# Shaping a minibinder against a Trm112 family protein

This site on a Trm112 family protein from Pseudomonadota poses a mixed chemical problem. Greasy side chains lie beside acidic ones, largely on loops whose backbone is itself polar. A binder has to cover that surface while compensating for the water it displaces.

Target: MDTKHLDMIVCPVTKSPLQHLDSERLAQMNTAIDAGGVHNHAEQSVSESLGEALVTHDGRVIYPIVDGIPILLEEESIDWNQIVE

Starting 65-residue minibinder: SRVKRLIKKFKRSLQRRVKSGKISEKDPEEQYLKRAFDELDAEPHPTASELKPVAIRFLIFISPQ

Folding the sequences together gives this model.
């Protein structure tokens, strides 16, 4: 995803800056997704592995990037606490 | 299709923000985005490349300043 637009948008929930989710945490998230235990804020099951994601600076709120499009919608956000137990 | 599902997610988000009063339905940017998403949703095979500029424009529009 192009970082140019990242400077102009923030997390709609916390209003904090966003950064790319690192590859280690992305892999952890995808493992949990594959196991079927991940739900977004709308309580819909997340069933597709993510190629990229954004995360708030505190590491808590995660937004998928799908086909290069950041899905910065509260209802699609994923709470990191689901991933780490 | 996956792109079609994304278009619908953005349309619903815009609609909800208008309904809650966070965005005025008389705002020219809202009117443009609504038309653009409606046109993309009407396409039989919309692409991510076609959706991306509209989606980014929407995300900037709703971004807190």

The binder meets the target mainly through helices 1 and 3. Each design makes replacements in the running best, initially this starting sequence. All structures and binding effects here are predictions, not experimental findings.

## 1. F10L

With F10L, the predicted association with the target deteriorates. On helix 1, F10 lies against target I69, I71 and L73, whereas leucine only grazes L73. The smaller side chain probably cannot span this hydrophobic patch, and F10 stays.

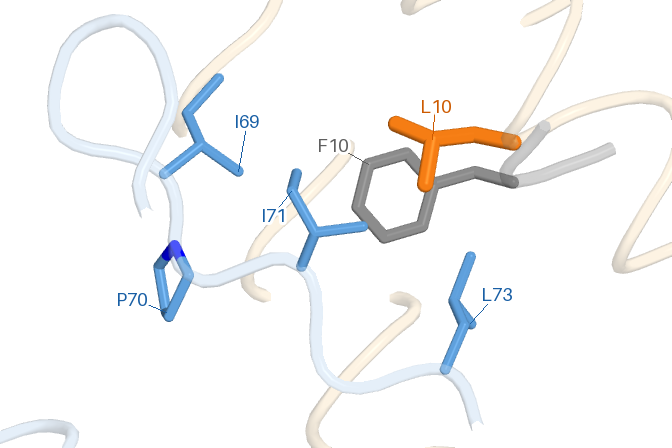
F10L, with the old side chain gray, the new one orange, and target I69, P70, I71 and L73 blue. In every panel, a dashed line is a polar contact in that particular model; the description keeps to bonds found in a majority of the models.

## 2. A48S, A55L and L59E

Together, A48S, A55L and L59E weaken predicted binding. On helix 3, S48 adds a hydrogen bond to target D67, L55 reaches target I69, and E59 bonds to the target's L72 backbone. Helix 1, however, loses contacts with target E48, I69 and L73. No single replacement can be blamed, and none is kept.

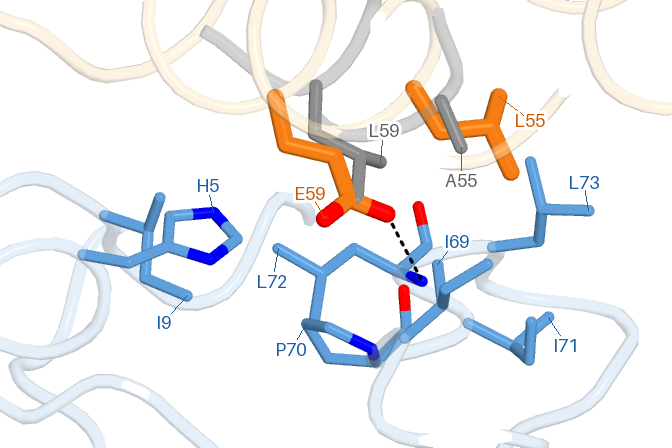
L59E and A55L beside target I69, P70 and L72.

## 3. L59N

The L59N design is predicted to be a tighter binder than the running best. Leucine rested on target P70 and L72; asparagine touches target I9 and L72 and hydrogen-bonds to the target's V10 backbone. A small, neutral amide may suit the polar groups among these greasy residues. L59N is carried forward.

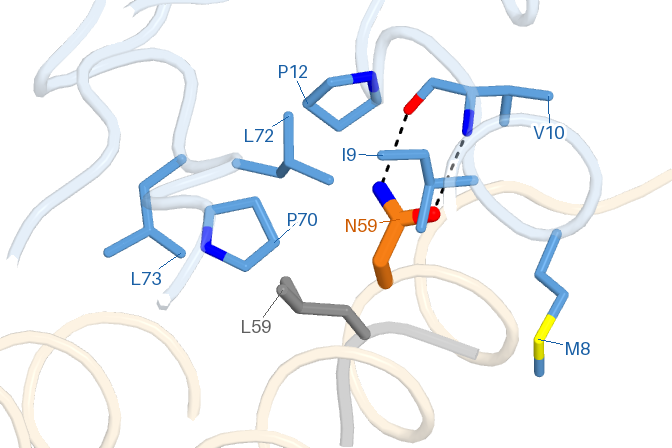
L59N among target I9, V10, P70 and L72.

## 4. F10L, L51A and I56V

According to the prediction, the F10L, L51A and I56V variant binds far worse than the running best. The original residues covered target H5, I9, I69, I71 and L73, and the variant cannot be placed reliably. Shrinking them together plausibly removes too much hydrophobic surface. The set is dropped.

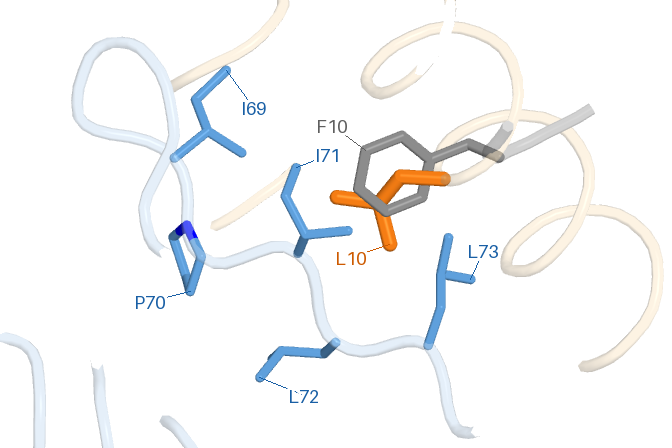
F10L near target I69, I71 and L73.

## 5. I60Y

In terms of predicted binding, I60Y is a step backward. On helix 3, isoleucine only brushed target M8; tyrosine lies against target M8 and I9 and hydrogen-bonds to target H5. Meanwhile, binder N59 switches backbone partners from target V10 to P70. These contacts do not clearly explain the decline. I60 stays.

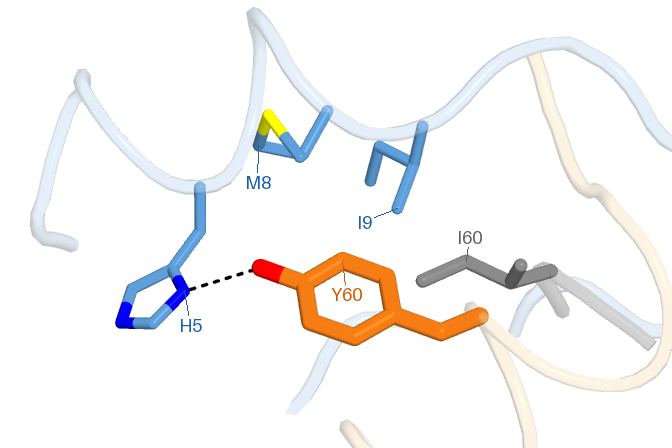
I60Y beside target H5, M8 and I9.

## 6. K11Q, E43M and I56L

Computationally, the binder carrying K11Q, E43M and I56L binds better than the running best. Positions 11, on helix 1, and 43, in a loop, make no lasting target contact before or after. On helix 3, L56 keeps target H5 and trades I9 for P70, while binder N59 now hydrogen-bonds to target H5 and the P70 backbone. Repacking may help, but the credit belongs to the set, and all three are kept.

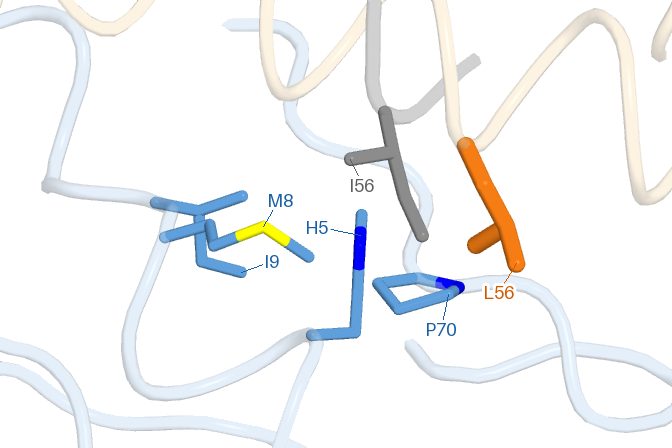
I56L among target H5, I9 and P70.

## 7. K9Q, L51N and L56F

With K9Q, L51N and L56F, the modelled association deteriorates sharply, leaving no trustworthy binding geometry. The replacements remove the charge that paired with target E76, make a partner of target I69 polar, and enlarge the residue facing target H5 and P70. Any could contribute, and all are discarded.

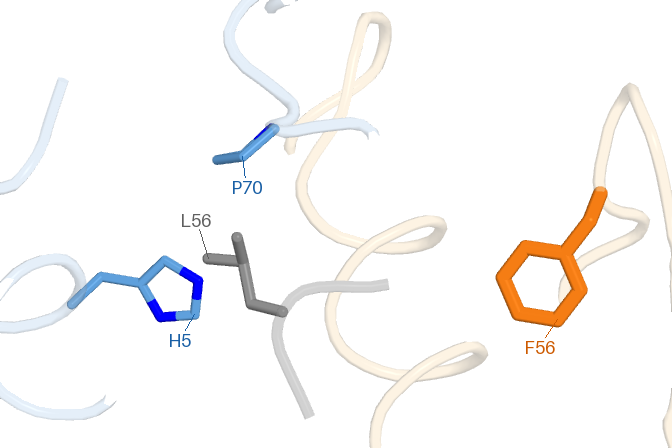
L56F laid onto the earlier design's pose, beside target H5 and P70.

## 8. K19N

K19N improves predicted binding. Neither residue at this helix 1 position holds a steady target contact. Elsewhere, binder K52 gains a hydrogen bond to the target's G68 backbone, and the backbones of binder S63 and target V10 pair up. The benefit seems indirect, and its cause is unclear. K19N is carried forward.

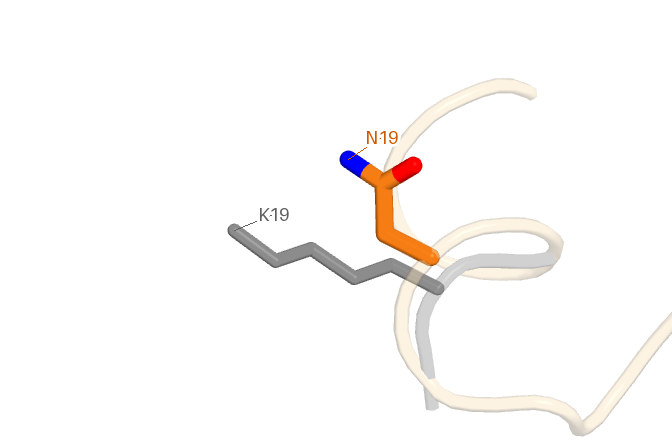
K19N, with no target residue close enough to draw.

## 9. K9Y

The K9Y design is predicted to be a much looser binder than the running best. On helix 1, lysine formed a salt bridge with target E76. Tyrosine touches target E76 and L73 but carries no positive charge, and packing is apparently a poor substitute. K9 stays.

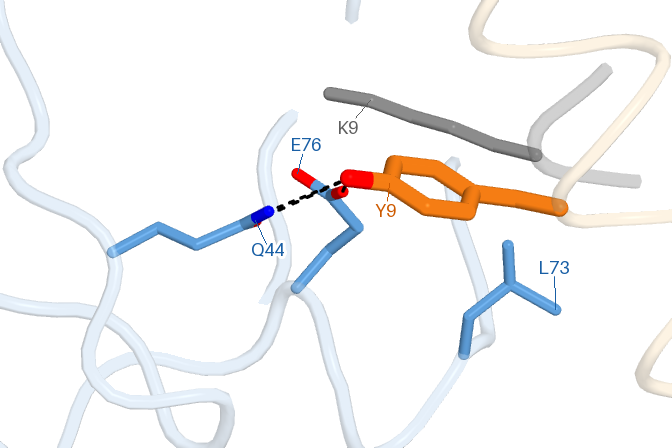
K9Y near target L73 and E76.

## 10. I60M, I62Y and S63M

According to the prediction, the I60M, I62Y and S63M variant binds far worse. On helix 3, M60 keeps target M8 but loses H5, while Y62 gains a hold on target P12 and K15. In the following loop, M63 loses serine's hydrogen bonding to target V10. The binder shifts, and its N59 lets go of target H5 and P70. That disruption may outweigh the new packing, and the set is dropped.

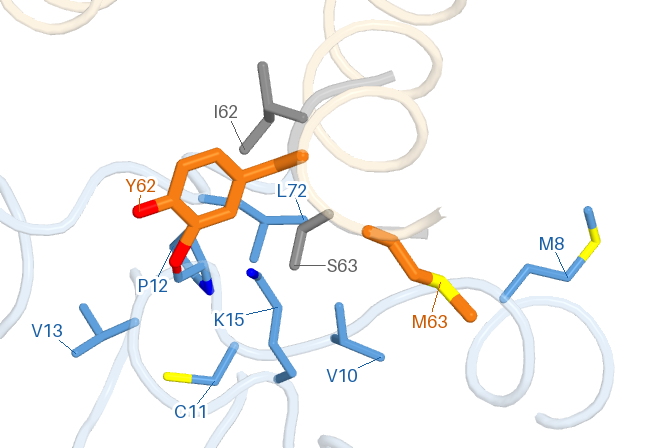
S63M and I62Y beside target V10, P12 and K15.

## 11. N59L

For predicted binding, N59L is a large step backward. The restored leucine sits against target P70 and L72 but cannot reproduce asparagine's hydrogen bonds to target H5 and the P70 backbone. As in design 3, the amide appears more useful than a purely greasy side chain. N59 stays.

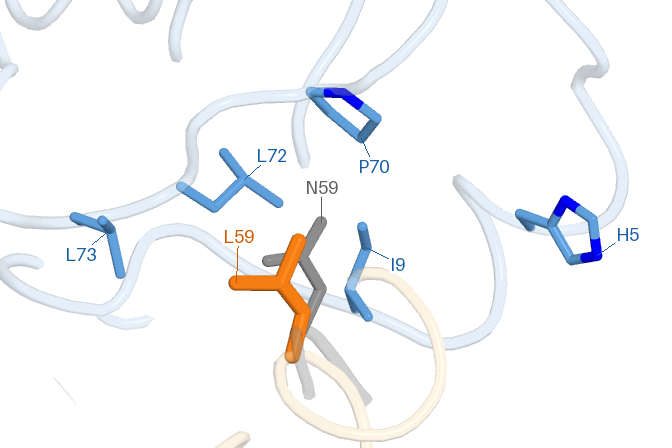
N59L among target H5, P70 and L72.

## 12. R2W

Computationally, the binder carrying R2W binds far less favorably than the running best. Near the start of helix 1, tryptophan touches target V66 and D67 but forfeits arginine's salt bridge to D67. Binder L6, F10 and S13 also lose contacts, suggesting that the charge pair helps seat the helix. R2 stays.

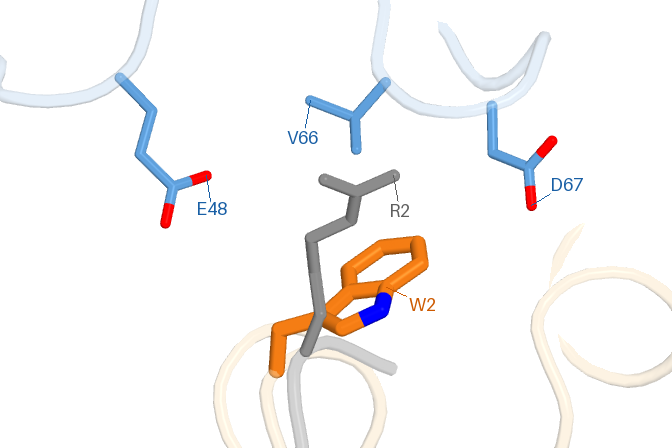
R2W near target E48, V66 and D67.

## 13. L51V

With L51V, the predicted association deteriorates. Both residues meet target I69 from helix 3, while binder L6 trades target V66 for I69. Valine's shorter reach or lower helix propensity may matter, though the contacts do not settle it. L51 stays.

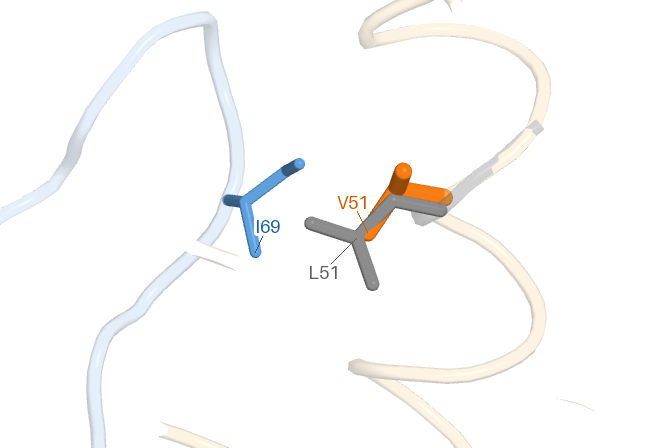
L51V beside target I69.

## 14. A48N

A48N weakens predicted binding. Alanine's packing against target D67 gives way to a hydrogen bond with that residue's backbone. Further along helix 3, K52 loses target G68 and L56 loses target P70, so the larger residue may unsettle the helix. A48 stays.

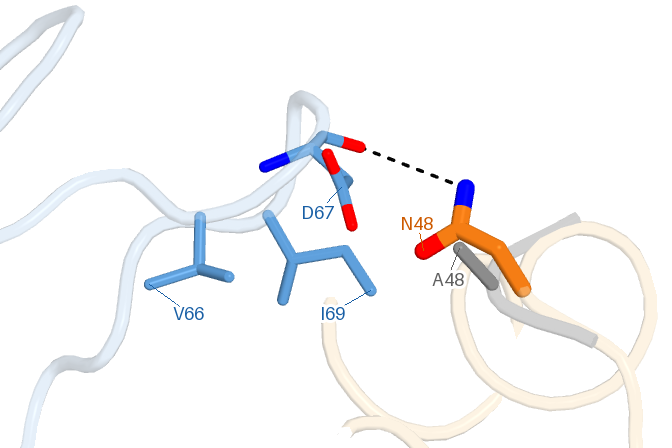
A48N near target V66, D67 and I69.

## 15. L56N

The L56N design is modelled as a much looser binder than the running best. Leucine nestled against target H5 and P70, whereas asparagine only skims P70. Binder K52 and N59 also lose their hydrogen bonds to target G68 and H5, respectively. Hydrophobic packing here probably supports those neighbors. L56 stays.

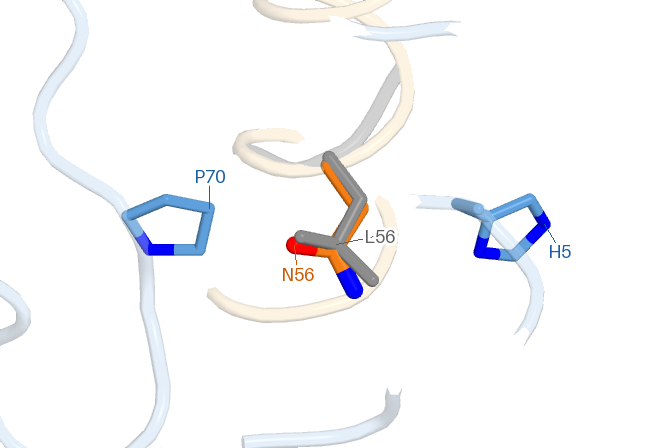
L56N beside target H5 and P70.

## 16. P64L

According to the prediction, the P64L variant binds about as well as the running best. This loop proline only grazed target M8, I9 and V10, and leucine finds no steady partner. Backbone hydrogen bonds from binder S63 and Q65 disappear, perhaps offset by new contacts from binder R2 and I62. P64L is not adopted.

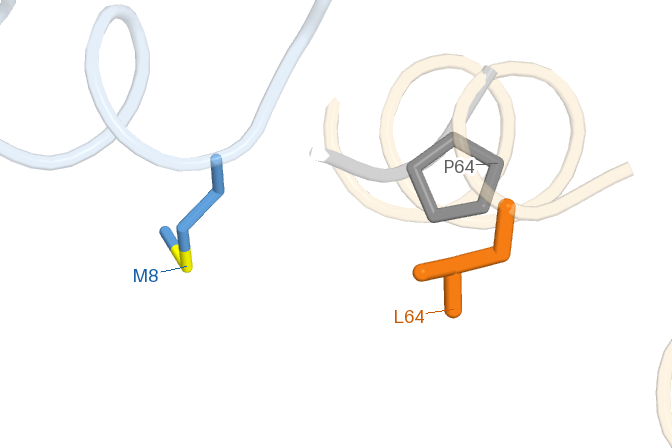
P64L near target M8.

## 17. R17Y, E30Y and N59F

In predicted binding, R17Y, E30Y and N59F together are a large step backward. Position 17 on helix 1 still just brushes target P12, and position 30 on helix 2 remains without a steady partner. F59 lies against target P70, L72 and L73 but loses asparagine's hydrogen bonds. This echoes N59L, although the tyrosines may contribute. None is kept.

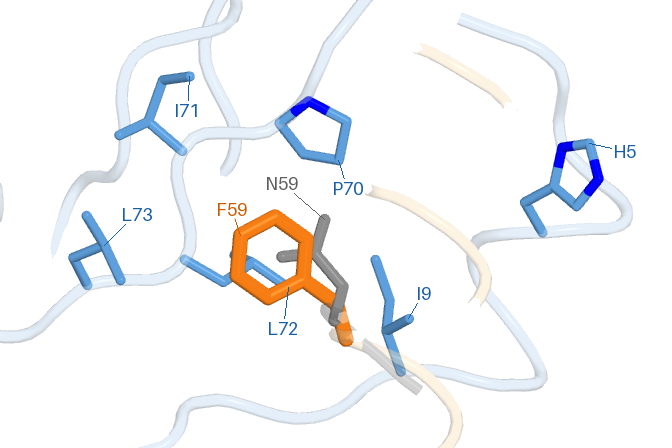
N59F among target H5, P70, L72 and L73.

## The final design

Design 8 is the best overall. It carries K11Q, K19N, E43M, I56L and L59N, and is predicted to bind far better than the start.

Final sequence: SRVKRLIKKFQRSLQRRVNSGKISEKDPEEQYLKRAFDELDAMPHPTASELKPVALRFNIFISPQ

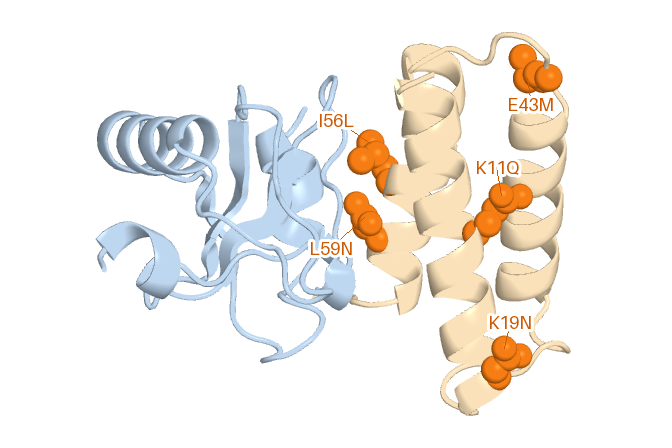
The final complex, with the target pale blue, the binder pale orange, and side chains that differ from the start as orange spheres.

## What this target wants

On helix 1, the predictions favor positive charges flanking a hydrophobic center. Binder R2 and K9 pair with target D67 and E76, while the ring of F10 spans target I69, I71 and L73. Binder L6 adds packing and R16 pairs with target E75, though neither is varied here.

On helix 3, they favor a small alanine at 48, leucine at 51 against target I69, and leucine at 56 against target H5 and P70. Position 59 does best with asparagine, which hydrogen-bonds to target H5 and the P70 backbone. Beyond it, binder S63 and Q65 pair with the target's backbone.

The predictions disfavor trading the charges at binder positions 2 and 9 for aromatics, shrinking the hydrophobic anchors, making 56 polar or making 59 greasy. Larger residues at 48 and 60 also fare worse despite new hydrogen bonds, so judge each added contact alongside what its neighbors lose.